The target was a HicA family toxin from Chloroflexota, the toxic half of a type II toxin-antitoxin system. Its binding site spanned a patch of beta sheet and a neighboring, positively charged helix, and the starting design was a helical minibinder of 90 residues.

Target sequence: MSKKPEKTFALIFEKPDRNDIDWDDFITLLIYLGASIRQQGGSAHGIKLRNEYAVFHKPHPGHTLYQADLKRIRRFFTNAAIKKVEK

Starting binder sequence: MSSEELIDAAFFLINRLQDYEDEAEEAEDSGEARELYDFLQIMEEILEAELEKMEEDEEEQDREELEGLLESLRSKKRYFERNFLSSSSQ

The predicted pose of the binder on its target:
Amino acid sequence: MSKKPEKTFALIFEKPDRNDIDWDDFITLLIYLGASIRQQGGSAHGIKLRNEYAVFHKPHPGHTLYQADLKRIRRFFTNAAIKKVEK
Amino acid sequence: MSSEELIDAAFFLINRLQDYEDEAEEAEDSGEARELYDFLQIMEEILEAELEKMEEDEEEQDREELEGLLESLRSKKRYFERNFLSSSSQ
């Protein structure tokens, strides 16, 4: 079962960095925010949110976001001017 | 080159920029900033030329996506020039 988008957003910005944030919950959050998602082939996913573009890779093996990706994801949300996710 | 191939190429470059930004935030500049800026310039020119050839009512979805990517790459080009190139070689 996927987490609610506002919870996933909070977990992404939590410190210390978490290692248990599910990829599918991240995708659910992006869709909730109105992002467009384009598969690039393989694990790569091209993301458009507002006027920001990024690429993220679906984890392999496993199903949770890499901690290294959390910094990149936070930067993406900040650049897209997403400061909070409302219910 | 097709619109789809251009879109894919633009996202590939975006991924390379993300890698560089992560490295620059964590450690010393890797020295790739000039190369990436040159790729941004080349991609900007290709996207501009493709958009000029596209008719407004043809391939409207692809046109809109290419326009958005072009503006994003222009913004990244300015950011790279300002932050990694203009003062770092002094």
């Amino acid at each position: 079962m996927s987490k609610k988008p506002e919870k996933t957003f909070a977990l992404i910005f939590e410190k210390p960095d978490r290692n248990d944030i599910d990829w599918d919950d991240f995708i659910t959050l992006l869709i909730y925010l109105g992002a467009s998602i384009r598969q690039q082939g393989g694990s790569a996913h091209g993301i458009k949110l507002r006027n920001e573009y990024a690429v993220f890779h679906k984890p392999h093996p496993g199903h949770t976001l890499y901690q290294a990706d959390l910094k990149r994801i936070r930067r993406f949300f900040t650049n897209a001017a997403i400061k909070k996710v409302e219910k | 080159m097709s619109s789809e191939e251009l879109i894919d190429a633009a996202f590939f470059l975006i991924n390379r920029l993300q890698d560089y930004e992560d490295e620059a935030e964590e450690a010393e500049d890797s020295g790739e900033a000039r190369e990436l800026y040159d790729f941004l310039q080349i991609m900007e020119e290709i996207l501009e030329a493709e958009l000029e050839k596209m008719e407004e009512d043809e391939e409207e979805q692809d046109r809109e996506e290419l326009e958005g990517l072009l503006e994003s790459l222009r913004s990244k080009k300015r950011y790279f020039e300002r932050n990694f190139l203009s003062s770092s070689s002094q």

All structures and effects here were computed, with each effect judged by how a structure prediction model rated the interface and nothing measured in a lab. Each candidate was built on and compared with the template, meaning the best design up to that point. Mutations always refer to the binder.

At the start, the binder's first helix ran from R38 on the target's sheet, across Y53, A54 and V55, to K71, R72 and R75 on the target's helix. The binder's third helix rested against target Y53.

The first candidate, F11A/L69F, was strongly disfavored by the calculation. Binder F11, in the first helix, had lain across target R38, Q40, G46, Y53 and V55, while L69, in the third, had touched Y53. The mutant could not be placed with confidence. Losing such a well-connected ring was a plausible cause, though crowding at 69 could also have contributed.

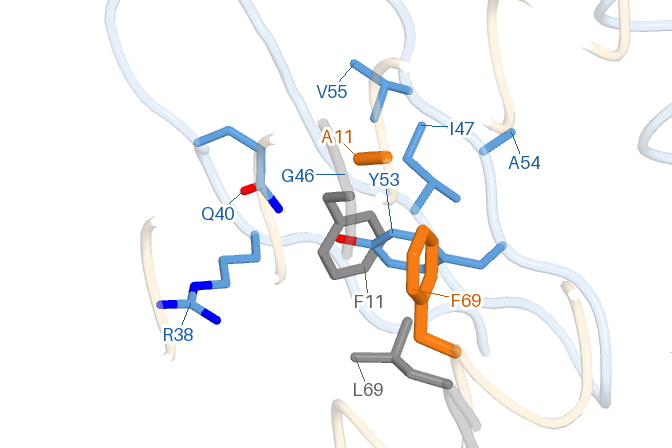
F11A/L69F near target R38, Q40, Y53 and V55, with old side chains in gray, new ones in orange and target residues in blue. These views use one predicted model apiece and draw its polar contacts as dashes; the description keeps to bonds found in a majority of the models.

S72F/N83E, both in the third helix, was predicted to strengthen binding greatly. The small serine had touched only target Y53, whereas phenylalanine lay against both E52 and Y53, and the backbone of binder L69 gained a hydrogen bond to Y53. Position 83 made no lasting contact either way, so the broader aromatic surface was the likelier explanation. This became the template.

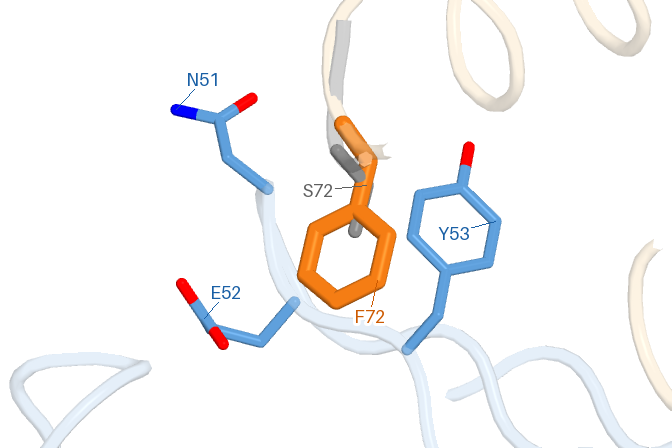
S72F beside target N51, E52 and Y53.

E4A/F72L was far inferior by the score, and no reliable binding pose emerged. Binder E4 had hydrogen-bonded to target R38 through its backbone, which alanine could in principle also do. That cast suspicion on the loss of the ring over target E52 and Y53, without proving it.

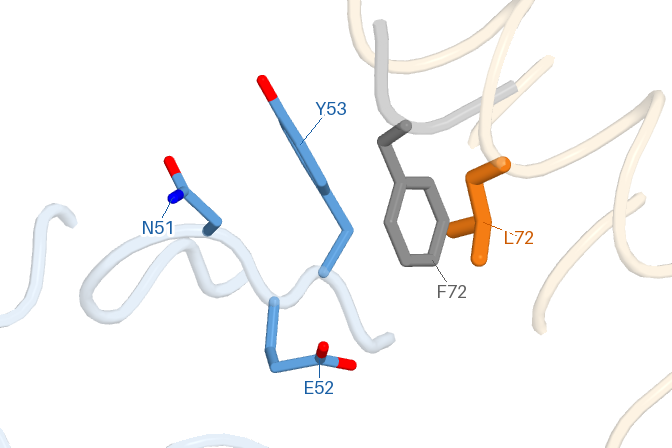
F72L beside target N51, E52 and Y53.

With E25D/L69D, predicted binding fell sharply and the binder's placement became uncertain. Binder E25 had formed salt bridges with target K71 and R75, and aspartate offered the same charge with less reach. L69D put a charge where a hydrophobic side chain had met target Y53, which may have been costly to bury.

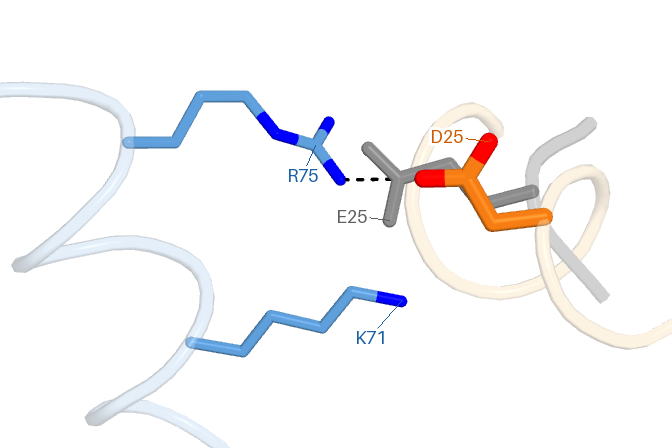
E25D near target K71 and R75.

The calculation also strongly disfavored E25R/F72I, for which it found no convincing complex. Arginine put a positive charge where glutamate had paired with target K71 and R75, inviting repulsion. Isoleucine meanwhile replaced the flat ring against target E52 and Y53, so either change could have been responsible.

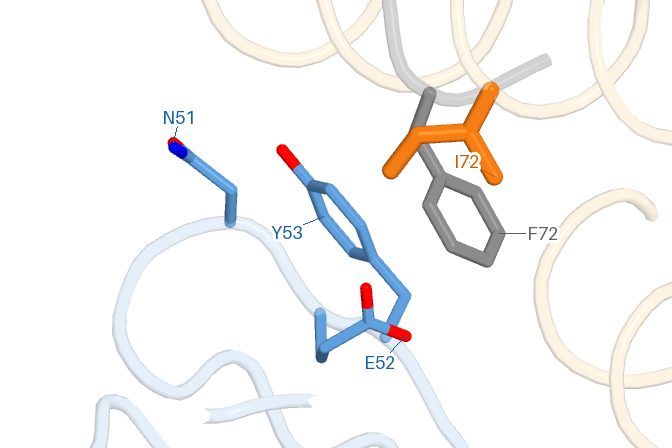
F72I beside target N51, E52 and Y53.

N15A/F72V was predicted to weaken binding severely, again with no dependable pose. Binder N15 had rested on target V55, and F72 on E52 and Y53. Both replacements were smaller and presumably covered less of the sheet.

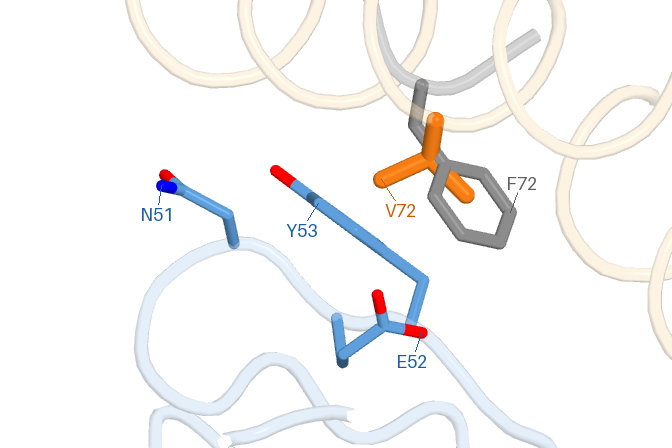
F72V beside target N51, E52 and Y53.

Q18W/F72I scored far below the template and could not be docked confidently. Binder Q18, midway along the first helix, had touched target A54 and V55 and hydrogen-bonded to the V55 backbone. Bulky tryptophan was unlikely to reproduce that geometry, but the simultaneous loss of F72 obscured its role.

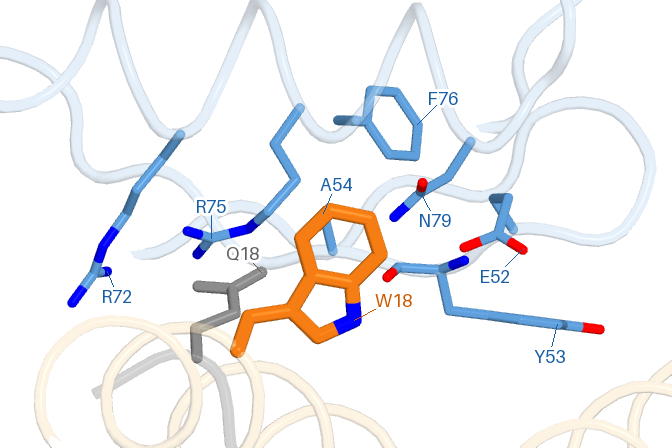
Q18W laid onto the template's pose, near target Y53, A54, R72 and R75.

R74E/S75R improved predicted binding. Neither position in the third helix had been in steady contact, but the binder's new R75 formed a salt bridge with target E52 and a hydrogen bond to the backbone of target N51. Arginine's length and charge seemed well suited to this acidic spot, while E74 stayed off the interface. Binder Q18 also shifted its packing from target V55 to R72, and binder D22 stopped packing against that arginine. Both mutations were carried forward.

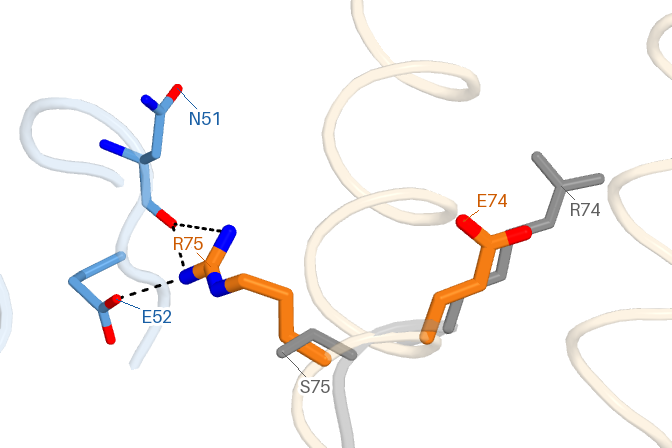
S75R and R74E, with target N51 and E52.

E26D/A27E, at the end of the first helix and in the following loop, was superior by the score. Aspartate kept the salt bridge that glutamate had made with target K71, and position 27 made no stable contact before or after. The contacts did not explain the gain, although extra negative charge near a basic surface may have helped. This candidate became the template.

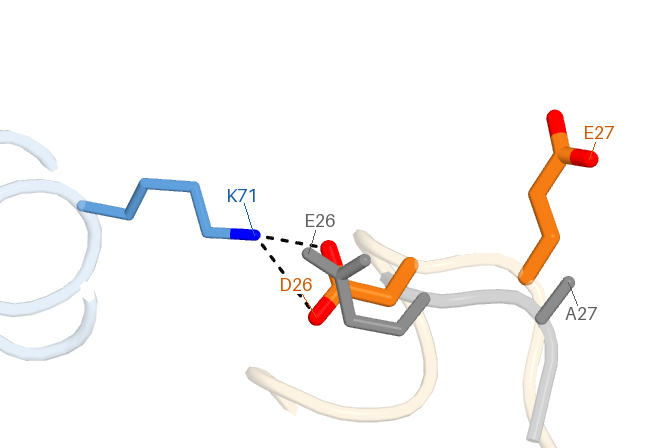
E26D and A27E, with target K71.

Predicted binding was reduced by E4Y/D19W. Tyrosine leaned on target R38 in place of the backbone hydrogen bond from E4. Tryptophan only grazed target R72, where D19 had made a salt bridge, and binder N15 lost its hydrogen bond to that arginine too. The rings appeared to be poor substitutes for these polar contacts.

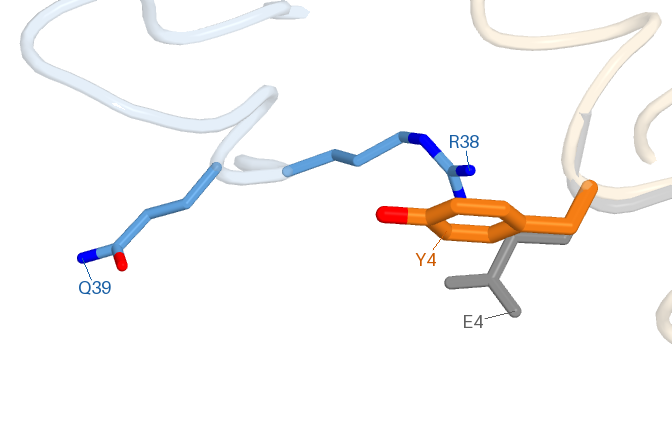
E4Y beside target R38 and Q39.

E21Q/E65R was disfavored by the calculation. Neutral glutamine gave up the salt bridge from binder E21 to target R75. In the third helix, E65 had just brushed target R38 and Y53, and its replacement brought a positive charge close to R38. Other contacts came and went, including a new salt bridge from binder E4 to R38, but both mutations plausibly worsened the charge match.

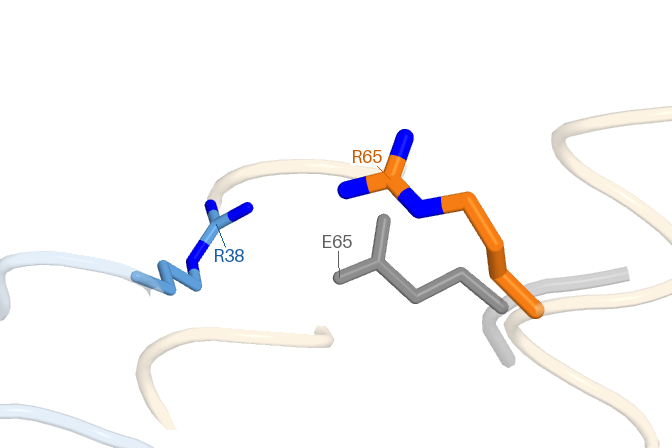
E65R near target R38.

Q18Y/E25Q was predicted to weaken binding. Tyrosine packed against target A54, R72 and R75 but lacked the hydrogen bonds Q18 had made with V55 and R75. Glutamine at 25 lost hold of target R75, and binder D26 lost its salt bridge to K71. The added packing apparently could not make up for these losses.

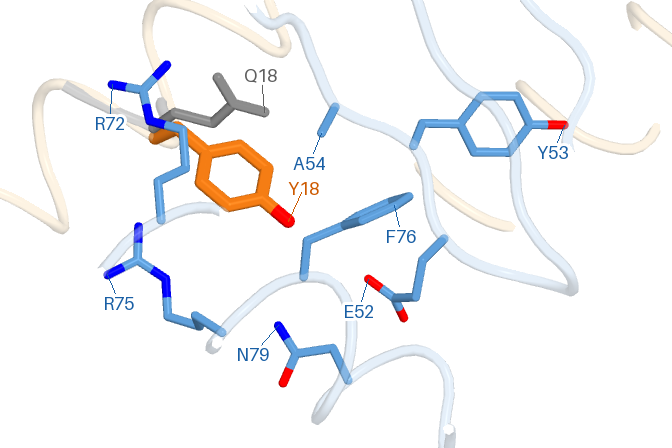
Q18Y among target A54, R72, R75 and their neighbors.

L69I/F72M was much inferior by the score. Both new side chains still touched target Y53, but methionine missed the E52 contact that phenylalanine had made, and binder Q18 lost its backbone hydrogen bond to target R75. Both replacements were hydrophobic, which suggested that shape mattered here as well as oiliness.

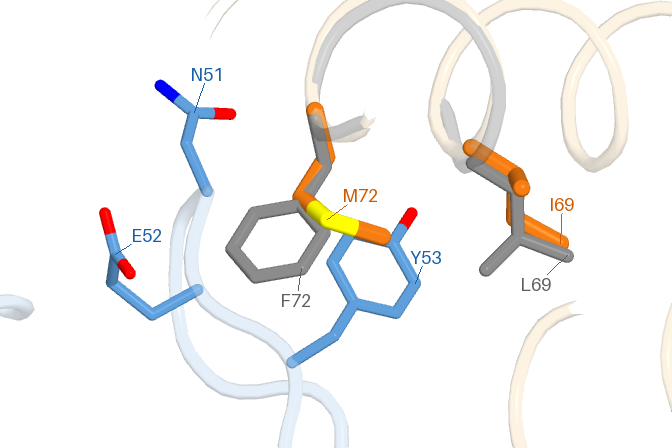
F72M and L69I beside target N51, E52 and Y53.

Q18Y/E21Q brought a large drop in predicted binding. Tyrosine hydrogen-bonded to the backbone of target Y53 instead of V55, and Q21 scarcely reached target R75. Binder E4 and I14 also lost contacts with target R38 and A54, respectively. New salt bridges from binder E25 to K71 and from E65 to R38 evidently did not compensate for the disturbance along the first helix.

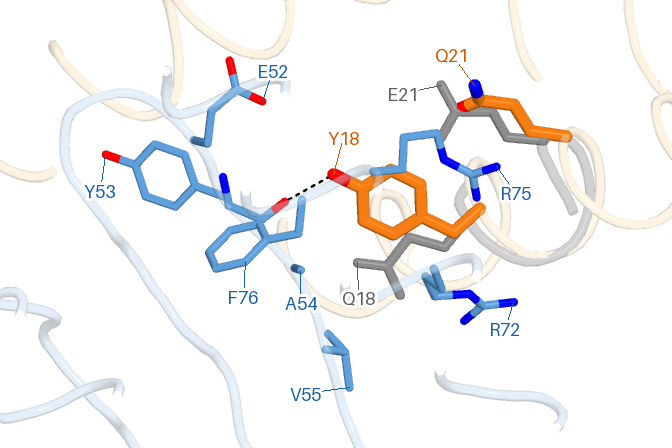
Q18Y and E21Q near target Y53, A54, V55, R72 and R75.

F72I/R75D was heavily disfavored, leaving no trustworthy pose. It removed both the ring that had covered target E52 and Y53 and the arginine that had reached N51 and E52. Aspartate would be expected to repel E52, though F72I had accompanied similar results without it.

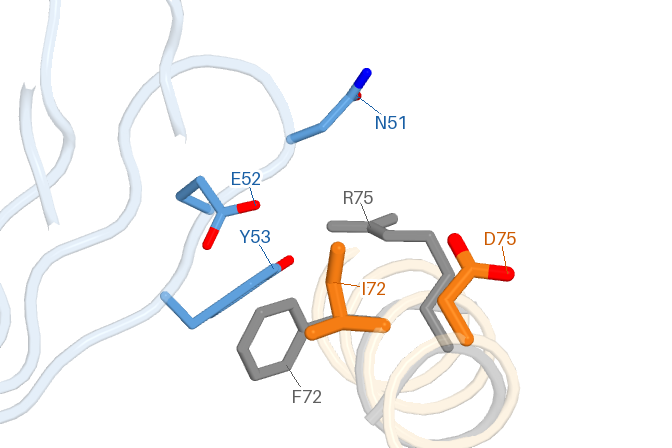
F72I and R75D beside target N51, E52 and Y53.

For E4M/L69A, predicted binding was greatly reduced. Methionine kept the backbone hydrogen bond to target R38, and alanine still touched Y53 and added a backbone hydrogen bond to it, while binder Q18 lost its own to target R75. These modest changes hardly explained so large a drop. Less hydrophobic bulk at 69 and the missing negative charge at 4 were both possible causes.

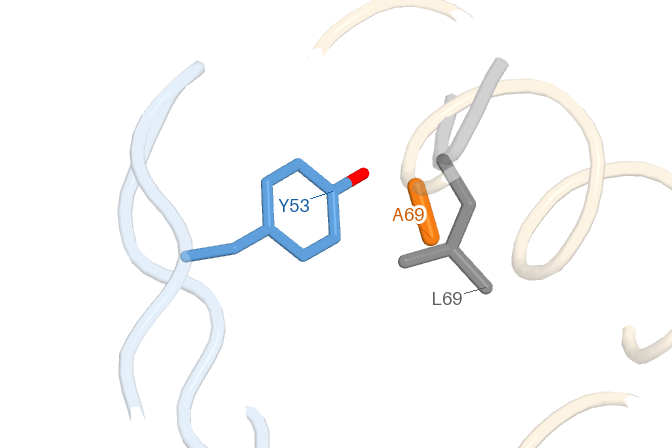
L69A beside target Y53.

D8N/D26E left predicted binding essentially unchanged, and the template was retained. Asparagine replaced binder D8's salt bridge to target R38 with a hydrogen bond and still bonded to Q40. Binder E65 picked up a salt bridge to R38, perhaps compensating, while E4 lost its backbone bond there. Glutamate at 26 paired with target K71 just as aspartate had.

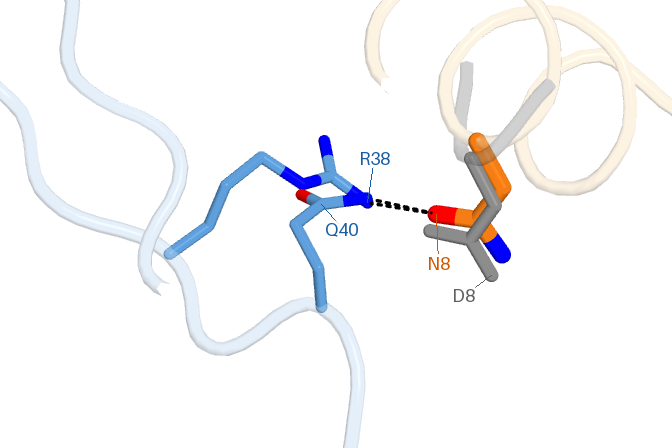
D8N beside target R38 and Q40.

The best design overall carried E26D/A27E/S72F/R74E/S75R/N83E. It was far superior to the start by the score, and its interface was predicted with confidence.

Final binder sequence: MSSEELIDAAFFLINRLQDYEDEAEDEEDSGEARELYDFLQIMEEILEAELEKMEEDEEEQDREELEGLLEFLERKKRYFEREFLSSSSQ

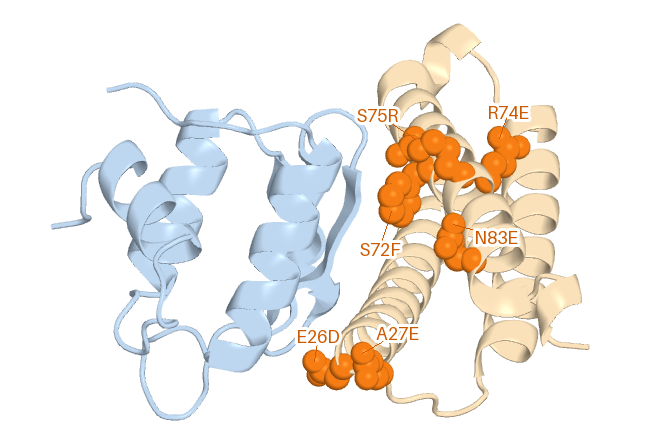
The whole final complex, with the target in pale blue, the binder in pale orange and side chains that differ from the start as orange spheres.

Because mutations came in pairs, the lessons for single positions remained inferences. On the target's sheet, the predictions favored a hydrophobic core of binder F11, I14, L69 and F72 around Y53, with an arginine at binder position 75 reaching target N51 and E52. Along the target's basic helix, they favored acidic side chains at binder positions 19, 21, 22, 25 and 26, facing K71, R72 and R75. Between these regions, binder N15 and Q18 supplied hydrogen bonds, including one from Q18 to the backbone of target V55. There seemed to be latitude for aspartate or asparagine at binder position 8, and for either acid at 26.

The calculations argued against replacing binder F11, L69 or F72, even with other hydrophobic residues, and against large rings at binder positions 18 and 19. They also disfavored designs that removed the acids facing target R72 and R75 or placed like charges near target R38, E52 or the basic helix.